# Mutating a minibinder against a GNAT family N-acetyltransferase

The target is a GNAT family N-acetyltransferase from Desulfovibrionales.

Target sequence: MGQLRAYKDLVIDWEMTPEDAVAIYLEWGNNGYRGGYQNAVKGKEDFSHYFVINTWNEKPTATLLYRNSDGAKELAVLALPDTLAKKFLHGVYNHKGVYPVNADVKEWLETELYN

Starting binder sequence: MSEEEKRLERLLQILRDFAEKHKKGMSESQRTDAYNVFVAALPLIAEDGPKEVVDEYLKRGYELLFQ

Here is the predicted structure of the unmutated complex.
Amino acid sequence: MGQLRAYKDLVIDWEMTPEDAVAIYLEWGNNGYRGGYQNAVKGKEDFSHYFVINTWNEKPTATLLYRNSDGAKELAVLALPDTLAKKFLHGVYNHKGVYPVNADVKEWLETELYN
Amino acid sequence: MSEEEKRLERLLQILRDFAEKHKKGMSESQRTDAYNVFVAALPLIAEDGPKEVVDEYLKRGYELLFQ
């Protein structure tokens, strides 16, 4: 049974870009300020639920966020399985930050949501 | 303007808006962290972009946070 089953009825926005991830980092992770999210996430007419990969800690996590005009609320945090985490520890991803979900992580998250 | 250039300009605008709002209250370490995350996004957006273009954005991002 998936670890995210409680969230199975949410409509997830899977289309976060790298630039959106930077905006989230600047508002949520690095500077500790509040209420600055209105300009941080790529604008959508409706507010959204989405995942980011967070590499601030020793192991990458997938974080489920709800974004509205007042900011982002963290709903769930899952550690990435080691096989999926590898990509986010090397190469262009080898920096502390907040990154978009890639295709492999999306597939895994869908199993955690819907199974 | 190419789609890649539009995304790079949006990334820079995100950093500019952030720096205008918060730079005065940031330590040098916080500015460095913000700059490094901005830098890390460049190759994700400009996967095959010319080095000269990427270097221009590196310089512009640095100026926003440290000048």

All structures and outcomes here are computed predictions of the interface, not laboratory measurements.

## 1. R7A and L15K

The starting design is the first baseline. In its first helix, R7 forms a salt bridge with target E19, while L15 only grazes target L26. With both mutated, predicted affinity is much lower, and the variant is set aside.

No reliable binding pose emerges. Losing the salt bridge and putting a charge in place of a leucine could each be costly, but this variant cannot separate the two.

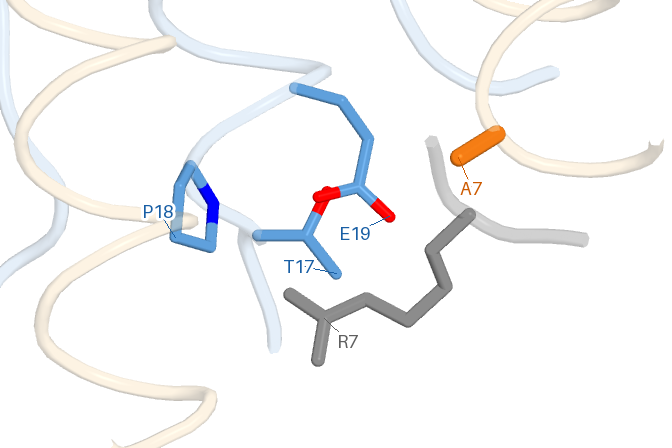
R7A overlaid on the baseline pose, with the old side chain gray, the new one orange and target T17, P18 and E19 blue. Dashes in these pictures mark polar contacts in a single prediction; the description keeps to bonds found in a majority of the models.

## 2. A34S

Binder A34, in the second helix, lightly brushes target Y25 and L26. Serine leaves predicted affinity essentially unchanged, so the baseline keeps alanine.

The serine makes a hydrogen bond to target N30. That bond may only repay the cost of taking a hydroxyl out of water.

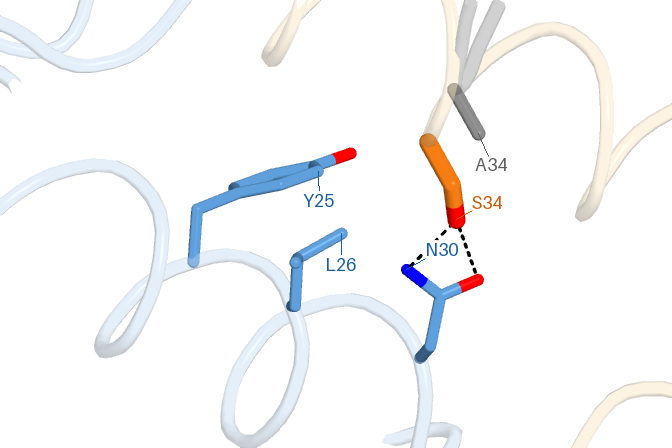
A34S beside target Y25, L26 and N30.

## 3. R7T

This variant changes only binder R7, the salt-bridge partner of target E19. Predicted affinity decreases, and arginine stays.

The variant cannot be placed on the target with confidence. Threonine is short, uncharged and less suited to a helix, so it probably cannot replace arginine's contact with the glutamate.

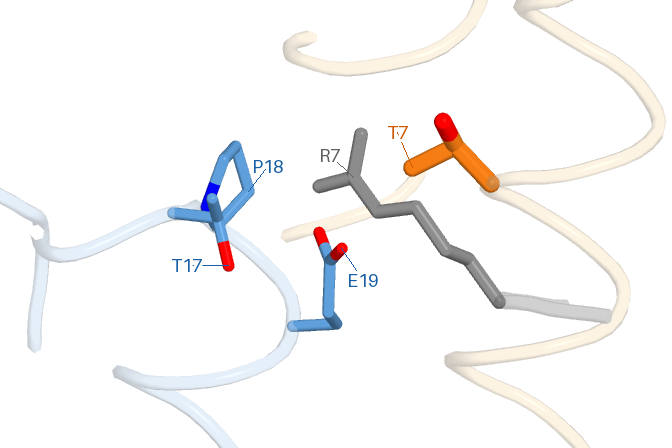
R7T near target T17, P18 and E19.

## 4. L11K

In the binder's first helix, L11 rests against target E19 and V22. Lysine gives a much lower predicted affinity and is not kept.

Its pose is uncertain. Although lysine might in principle pair with target E19, the result suggests that nonpolar packing against V22 matters more here.

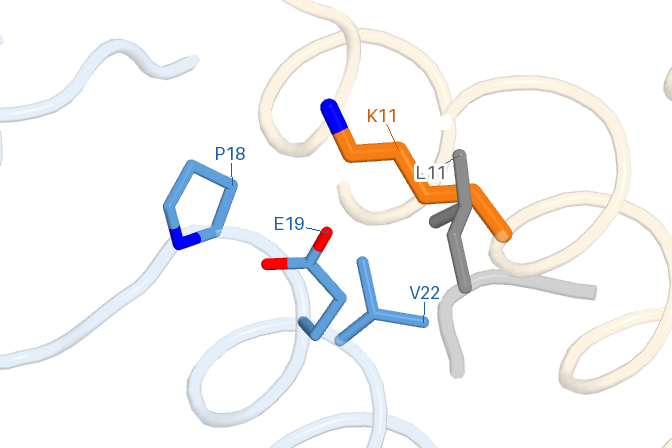
L11K with target P18, E19 and V22.

## 5. P43L

Binder P43, late in the second helix, lies against target V92. When it becomes leucine, predicted affinity decreases sharply, and the baseline stands.

There is no dependable pose to inspect. Proline restricts the backbone and may shape this end of the helix in a way that the larger leucine cannot.

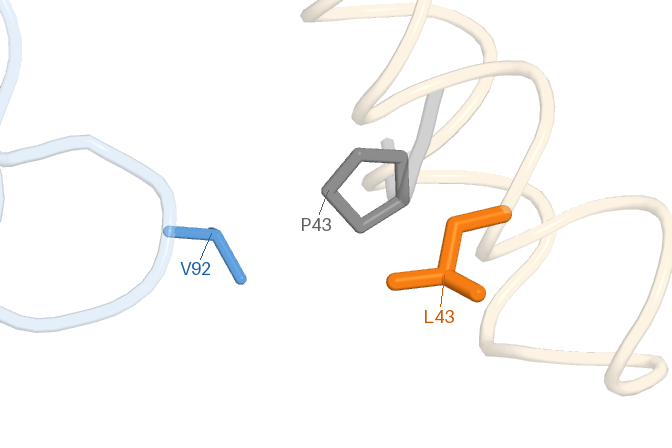
P43L overlaid on the baseline pose beside target V92.

## 6. L11D

Aspartate replaces binder L11, which contacts target E19 and V22. Predicted affinity is far lower, so leucine remains.

No well-defined complex is predicted. Aspartate would remove nonpolar surface and could repel target E19. Since both charges fare badly here, the position probably needs a hydrophobic side chain.

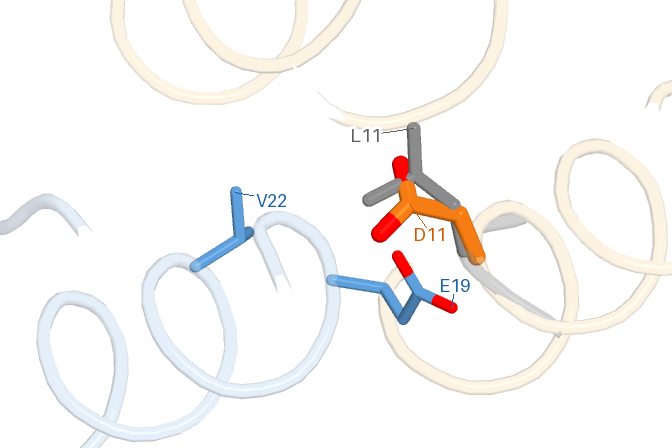
L11D overlaid on the baseline pose near target E19 and V22.

## 7. H22L

Toward the end of the binder's first helix, H22 leans on target Y33. With leucine in its place, predicted affinity increases greatly, and this variant becomes the baseline.

L22 keeps the contact with target Y33. Elsewhere, binder V37 now reaches target G97, and binder A41 meets target P18. Leucine may offer the tyrosine ring a better nonpolar partner, letting the second helix settle more closely as well.

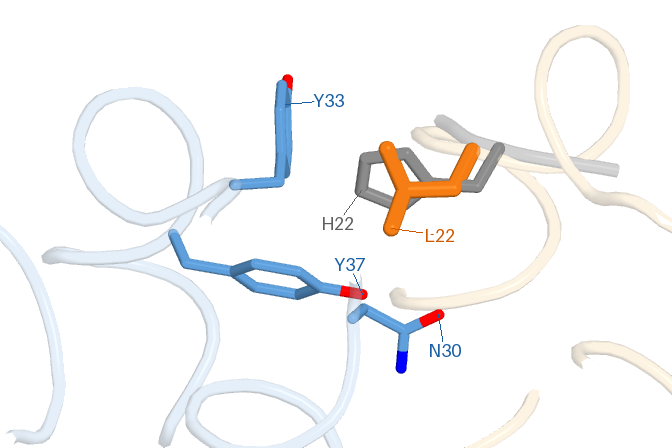
H22L among target N30, Y33 and Y37.

## 8. R7K

Lysine preserves the positive charge with which binder R7 pairs with target E19. The variant has lower predicted affinity than the baseline and is dropped.

K7 still makes the salt bridge, but binder Q30 loses its hydrogen bond to target N30, and binder A41 leaves target P18. Charge alone seems insufficient: arginine's reach and broad guanidinium group may position the binder better.

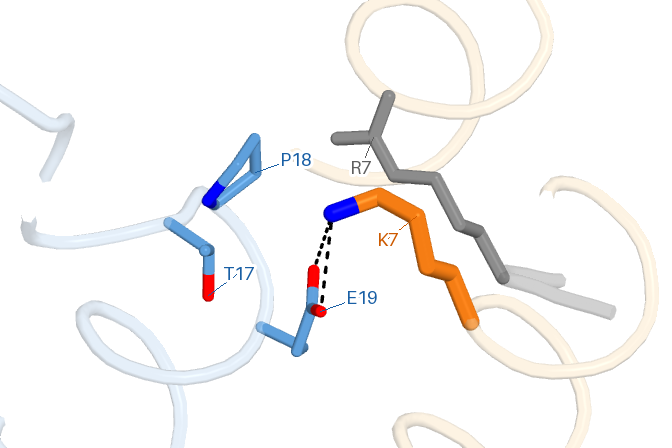
R7K beside target T17, P18 and E19.

## 9. A41I

Binder A41, in the second helix, sits against target P18. Enlarging it to isoleucine brings a large decrease in predicted affinity, so alanine is retained.

I41 touches target P18, V22 and Y99, while binder V37 loses target G97. The branched side chain probably wedges the surfaces apart, a reminder that extra contacts at one position need not improve the whole fit.

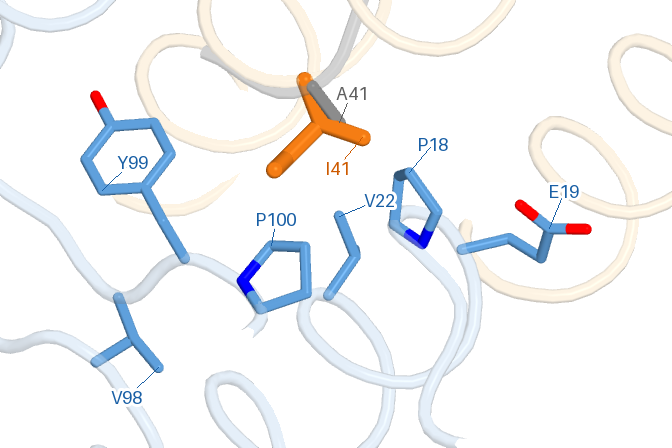
A41I amid target P18, E19, V22 and Y99.

## 10. A40G and L44A

Both mutations trim the binder's second helix, where A40 touches target Y99 and L44 nestles among target P18, V92, Y93 and Y99. Predicted affinity is much lower, and neither is kept.

The binding pose becomes unreliable. Shortening L44 would vacate a hydrophobic patch, and glycine could loosen the helix. Either or both may be responsible.

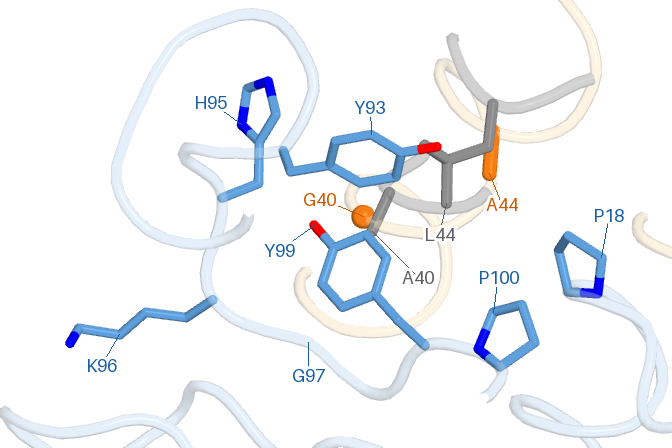
L44A and A40G near target P18, Y93, H95 and Y99.

## 11. F38I

Binder F38, in the second helix, makes only glancing contact with target V22. Predicted affinity decreases with isoleucine, leaving the baseline as it is.

I38 likewise skims target V22, but binder V37 and A41 lose their respective contacts with target G97 and P18. Phenylalanine may act indirectly, supporting the packing of the binder's own helices.

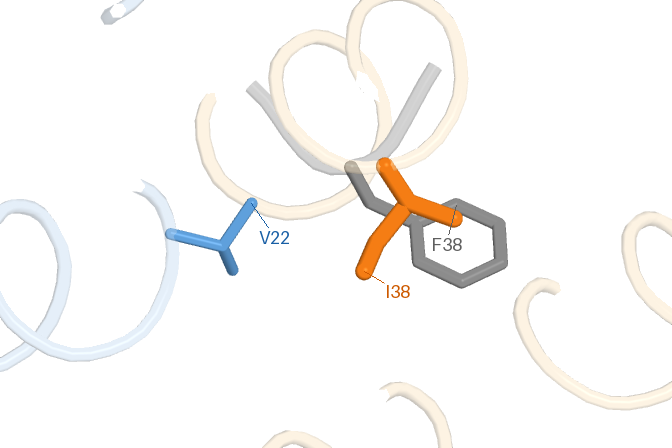
F38I next to target V22.

## 12. A40M

Methionine lengthens binder A40, which lies against target Y99. The result is a far lower predicted affinity, and the mutation is discarded.

M40 contacts target H95 instead. Binder V37, A41 and L44 also part from target G97, P18 and Y99, respectively. The long side chain appears to displace a closely fitted stretch of helix.

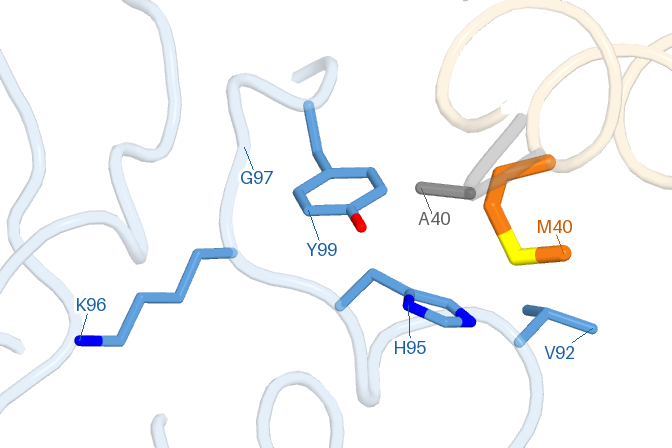
A40M with target V92, H95, G97 and Y99.

## 13. L22H and F38Y

Binder L22, against target Y33, reverts to histidine, while binder F38, at the fringe of target V22, gains a hydroxyl. Predicted affinity is lower, and the baseline holds.

The pose shifts, and neither new residue keeps a stable target contact. Binder Q30 loses its hydrogen bond to target N30, and binder V37 loses target G97. Variant 7 suggests that the reversion contributes; the effect of F38Y alone is unknown.

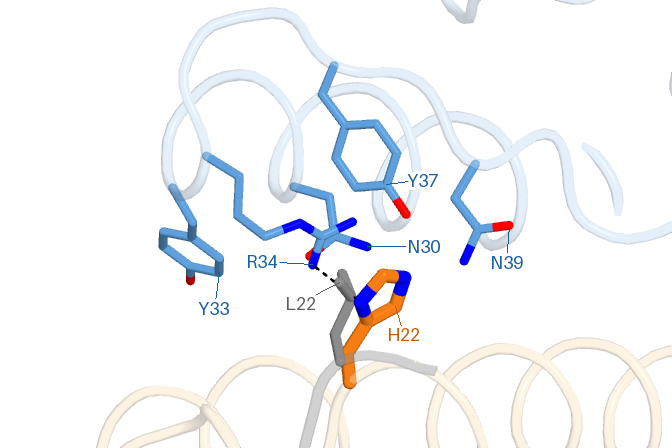
L22H near target N30, Y33, R34 and Y37.

## 14. P43L

Binder P43 still contacts target V92, and leucine now replaces it in the baseline carrying L22. Predicted affinity decreases steeply, so proline stays.

As in variant 5, no trustworthy pose results. The improvement at binder position 22 apparently cannot make up for losing proline's shape.

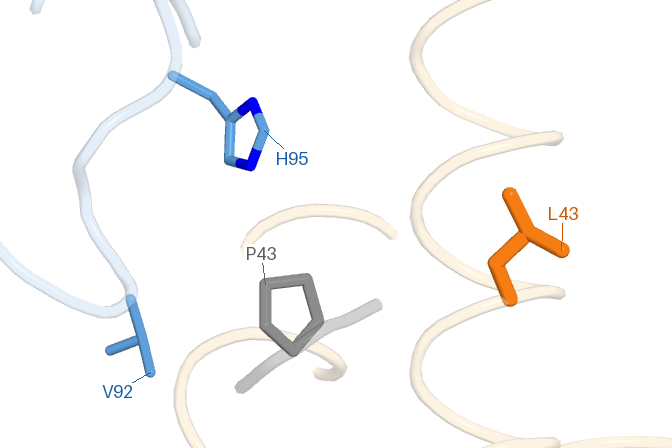
P43L overlaid on the baseline pose near target V92 and H95.

## 15. N36E and V37W

In the binder's second helix, N36 touches target W56, and V37 fits against target V22, Y25 and G97. Together the mutations give much lower predicted affinity and are rejected.

The variant has no settled pose. Tryptophan may be too bulky for this space, although the new charge beside target W56 could also contribute.

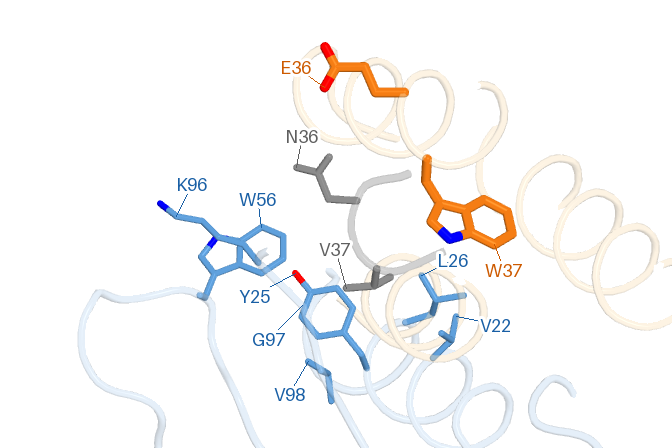
V37W and N36E overlaid on the baseline pose near target V22, Y25, W56 and G97.

## 16. D33N

Binder D33, in the second helix, lies against target W56. Asparagine keeps its approximate shape and removes its charge. Predicted affinity is higher, and D33N joins H22L in the baseline.

N33 touches target Y25 as well as W56. A neutral amide is probably easier than a carboxylate to shelter from water beside these aromatic rings.

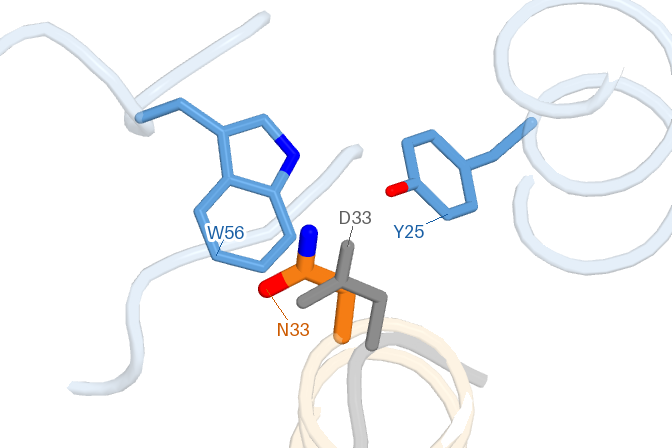
D33N beside target Y25 and W56.

## 17. R10K and V37E

In this baseline, R10 of the binder's first helix contacts target N39 and A40, hydrogen bonding to the N39 backbone. Binder V37 meets target V22, Y25, W56 and G97. Predicted affinity decreases greatly with the pair of mutations, and neither advances.

K10 rests on target E19. E37 contacts target Y25, G97 and V98, with hydrogen bonds to W56 and the V98 backbone. Meanwhile, binder D17 and K21 lose target Y33, and binder F18 loses target N30. Burying glutamate may cost more than its new bonds return, though R10K could share the blame.

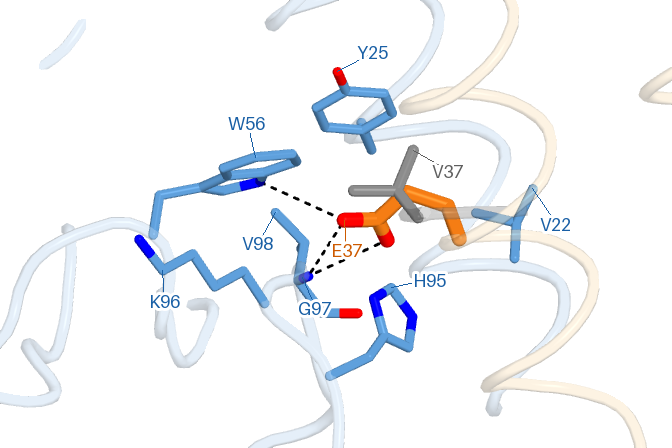
V37E among target V22, Y25, W56, G97 and V98.

## 18. K21R and V37A

Binder K21, in the first helix, lies along target Y33 and hydrogen bonds to the backbone of target R34. It becomes arginine, while binder V37, against target V22, Y25, W56 and G97, shrinks to alanine. Predicted affinity increases, and both mutations enter the baseline.

R21 keeps target Y33 without the bond to R34, and A37 touches only target Y25. The backbone of binder F18 gains a hydrogen bond to target Y33. The binder may sit better around this tyrosine, but neither mutation can be credited alone.

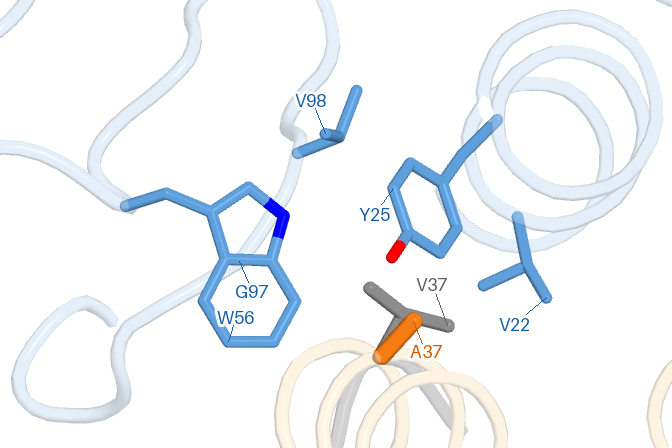
V37A with target V22, Y25, W56 and G97.

## 19. A34S

Binder A34, now in faint contact with target L26, again becomes serine. Predicted affinity is much lower, and alanine remains.

The hydrogen bond to target N30 reappears, but binder D17 and the F18 backbone lose theirs to target Y33. The mutation was neutral in variant 2, so its cost seems to depend on context, perhaps because it disturbs the present arrangement around the tyrosine.

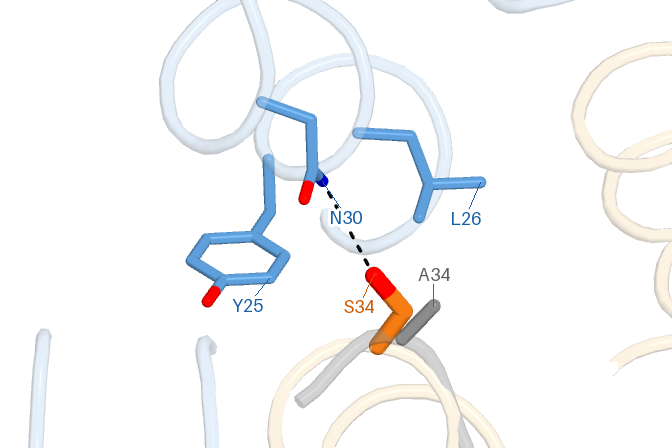
A34S near target Y25, L26 and N30.

## The resulting design

Variant 18 is the best overall. It carries K21R, H22L, D33N and V37A, and its predicted affinity is much higher than that of the starting design, with a confidently modelled interface.

Final binder sequence: MSEEEKRLERLLQILRDFAERLKKGMSESQRTNAYNAFVAALPLIAEDGPKEVVDEYLKRGYELLFQ

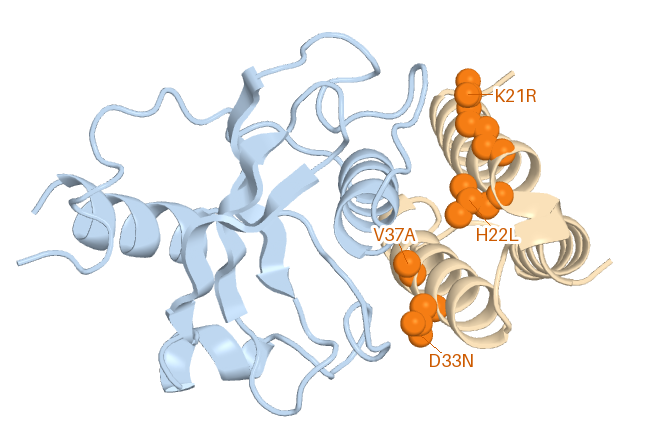
The final complex, with the target pale blue, the binder pale orange and side chains that differ from the start as orange spheres.

## What this target wants from a binder

On the binder's first helix, the predictions favor arginine at position 7 against target E19, even over lysine, and leucine rather than a charged residue at 11 against target E19 and V22. Binder D17, F18, R21 and L22 gather around target Y33, where leucine in place of histidine at 22 gives the clearest gain.

On the second helix, they favor keeping L44 in the patch formed by target P18, V92, Y93 and Y99, with proline at binder position 43, phenylalanine at 38 and alanines at 34, 40 and 41. Alanine also suits position 37, at least alongside R21. Neutral asparagine is preferred to aspartate at 33, although its contacts are not evident in the final model.

The changes to avoid, on these predictions, are charge at binder position 11, bulk at 40 or 41, leucine at 43 and serine at 34 in the final background. Paired mutations also caution against tryptophan or glutamate at 37 and against trimming 40 and 44 together. A new contact or hydrogen bond is a poor trade when it unsettles the rest of the interface.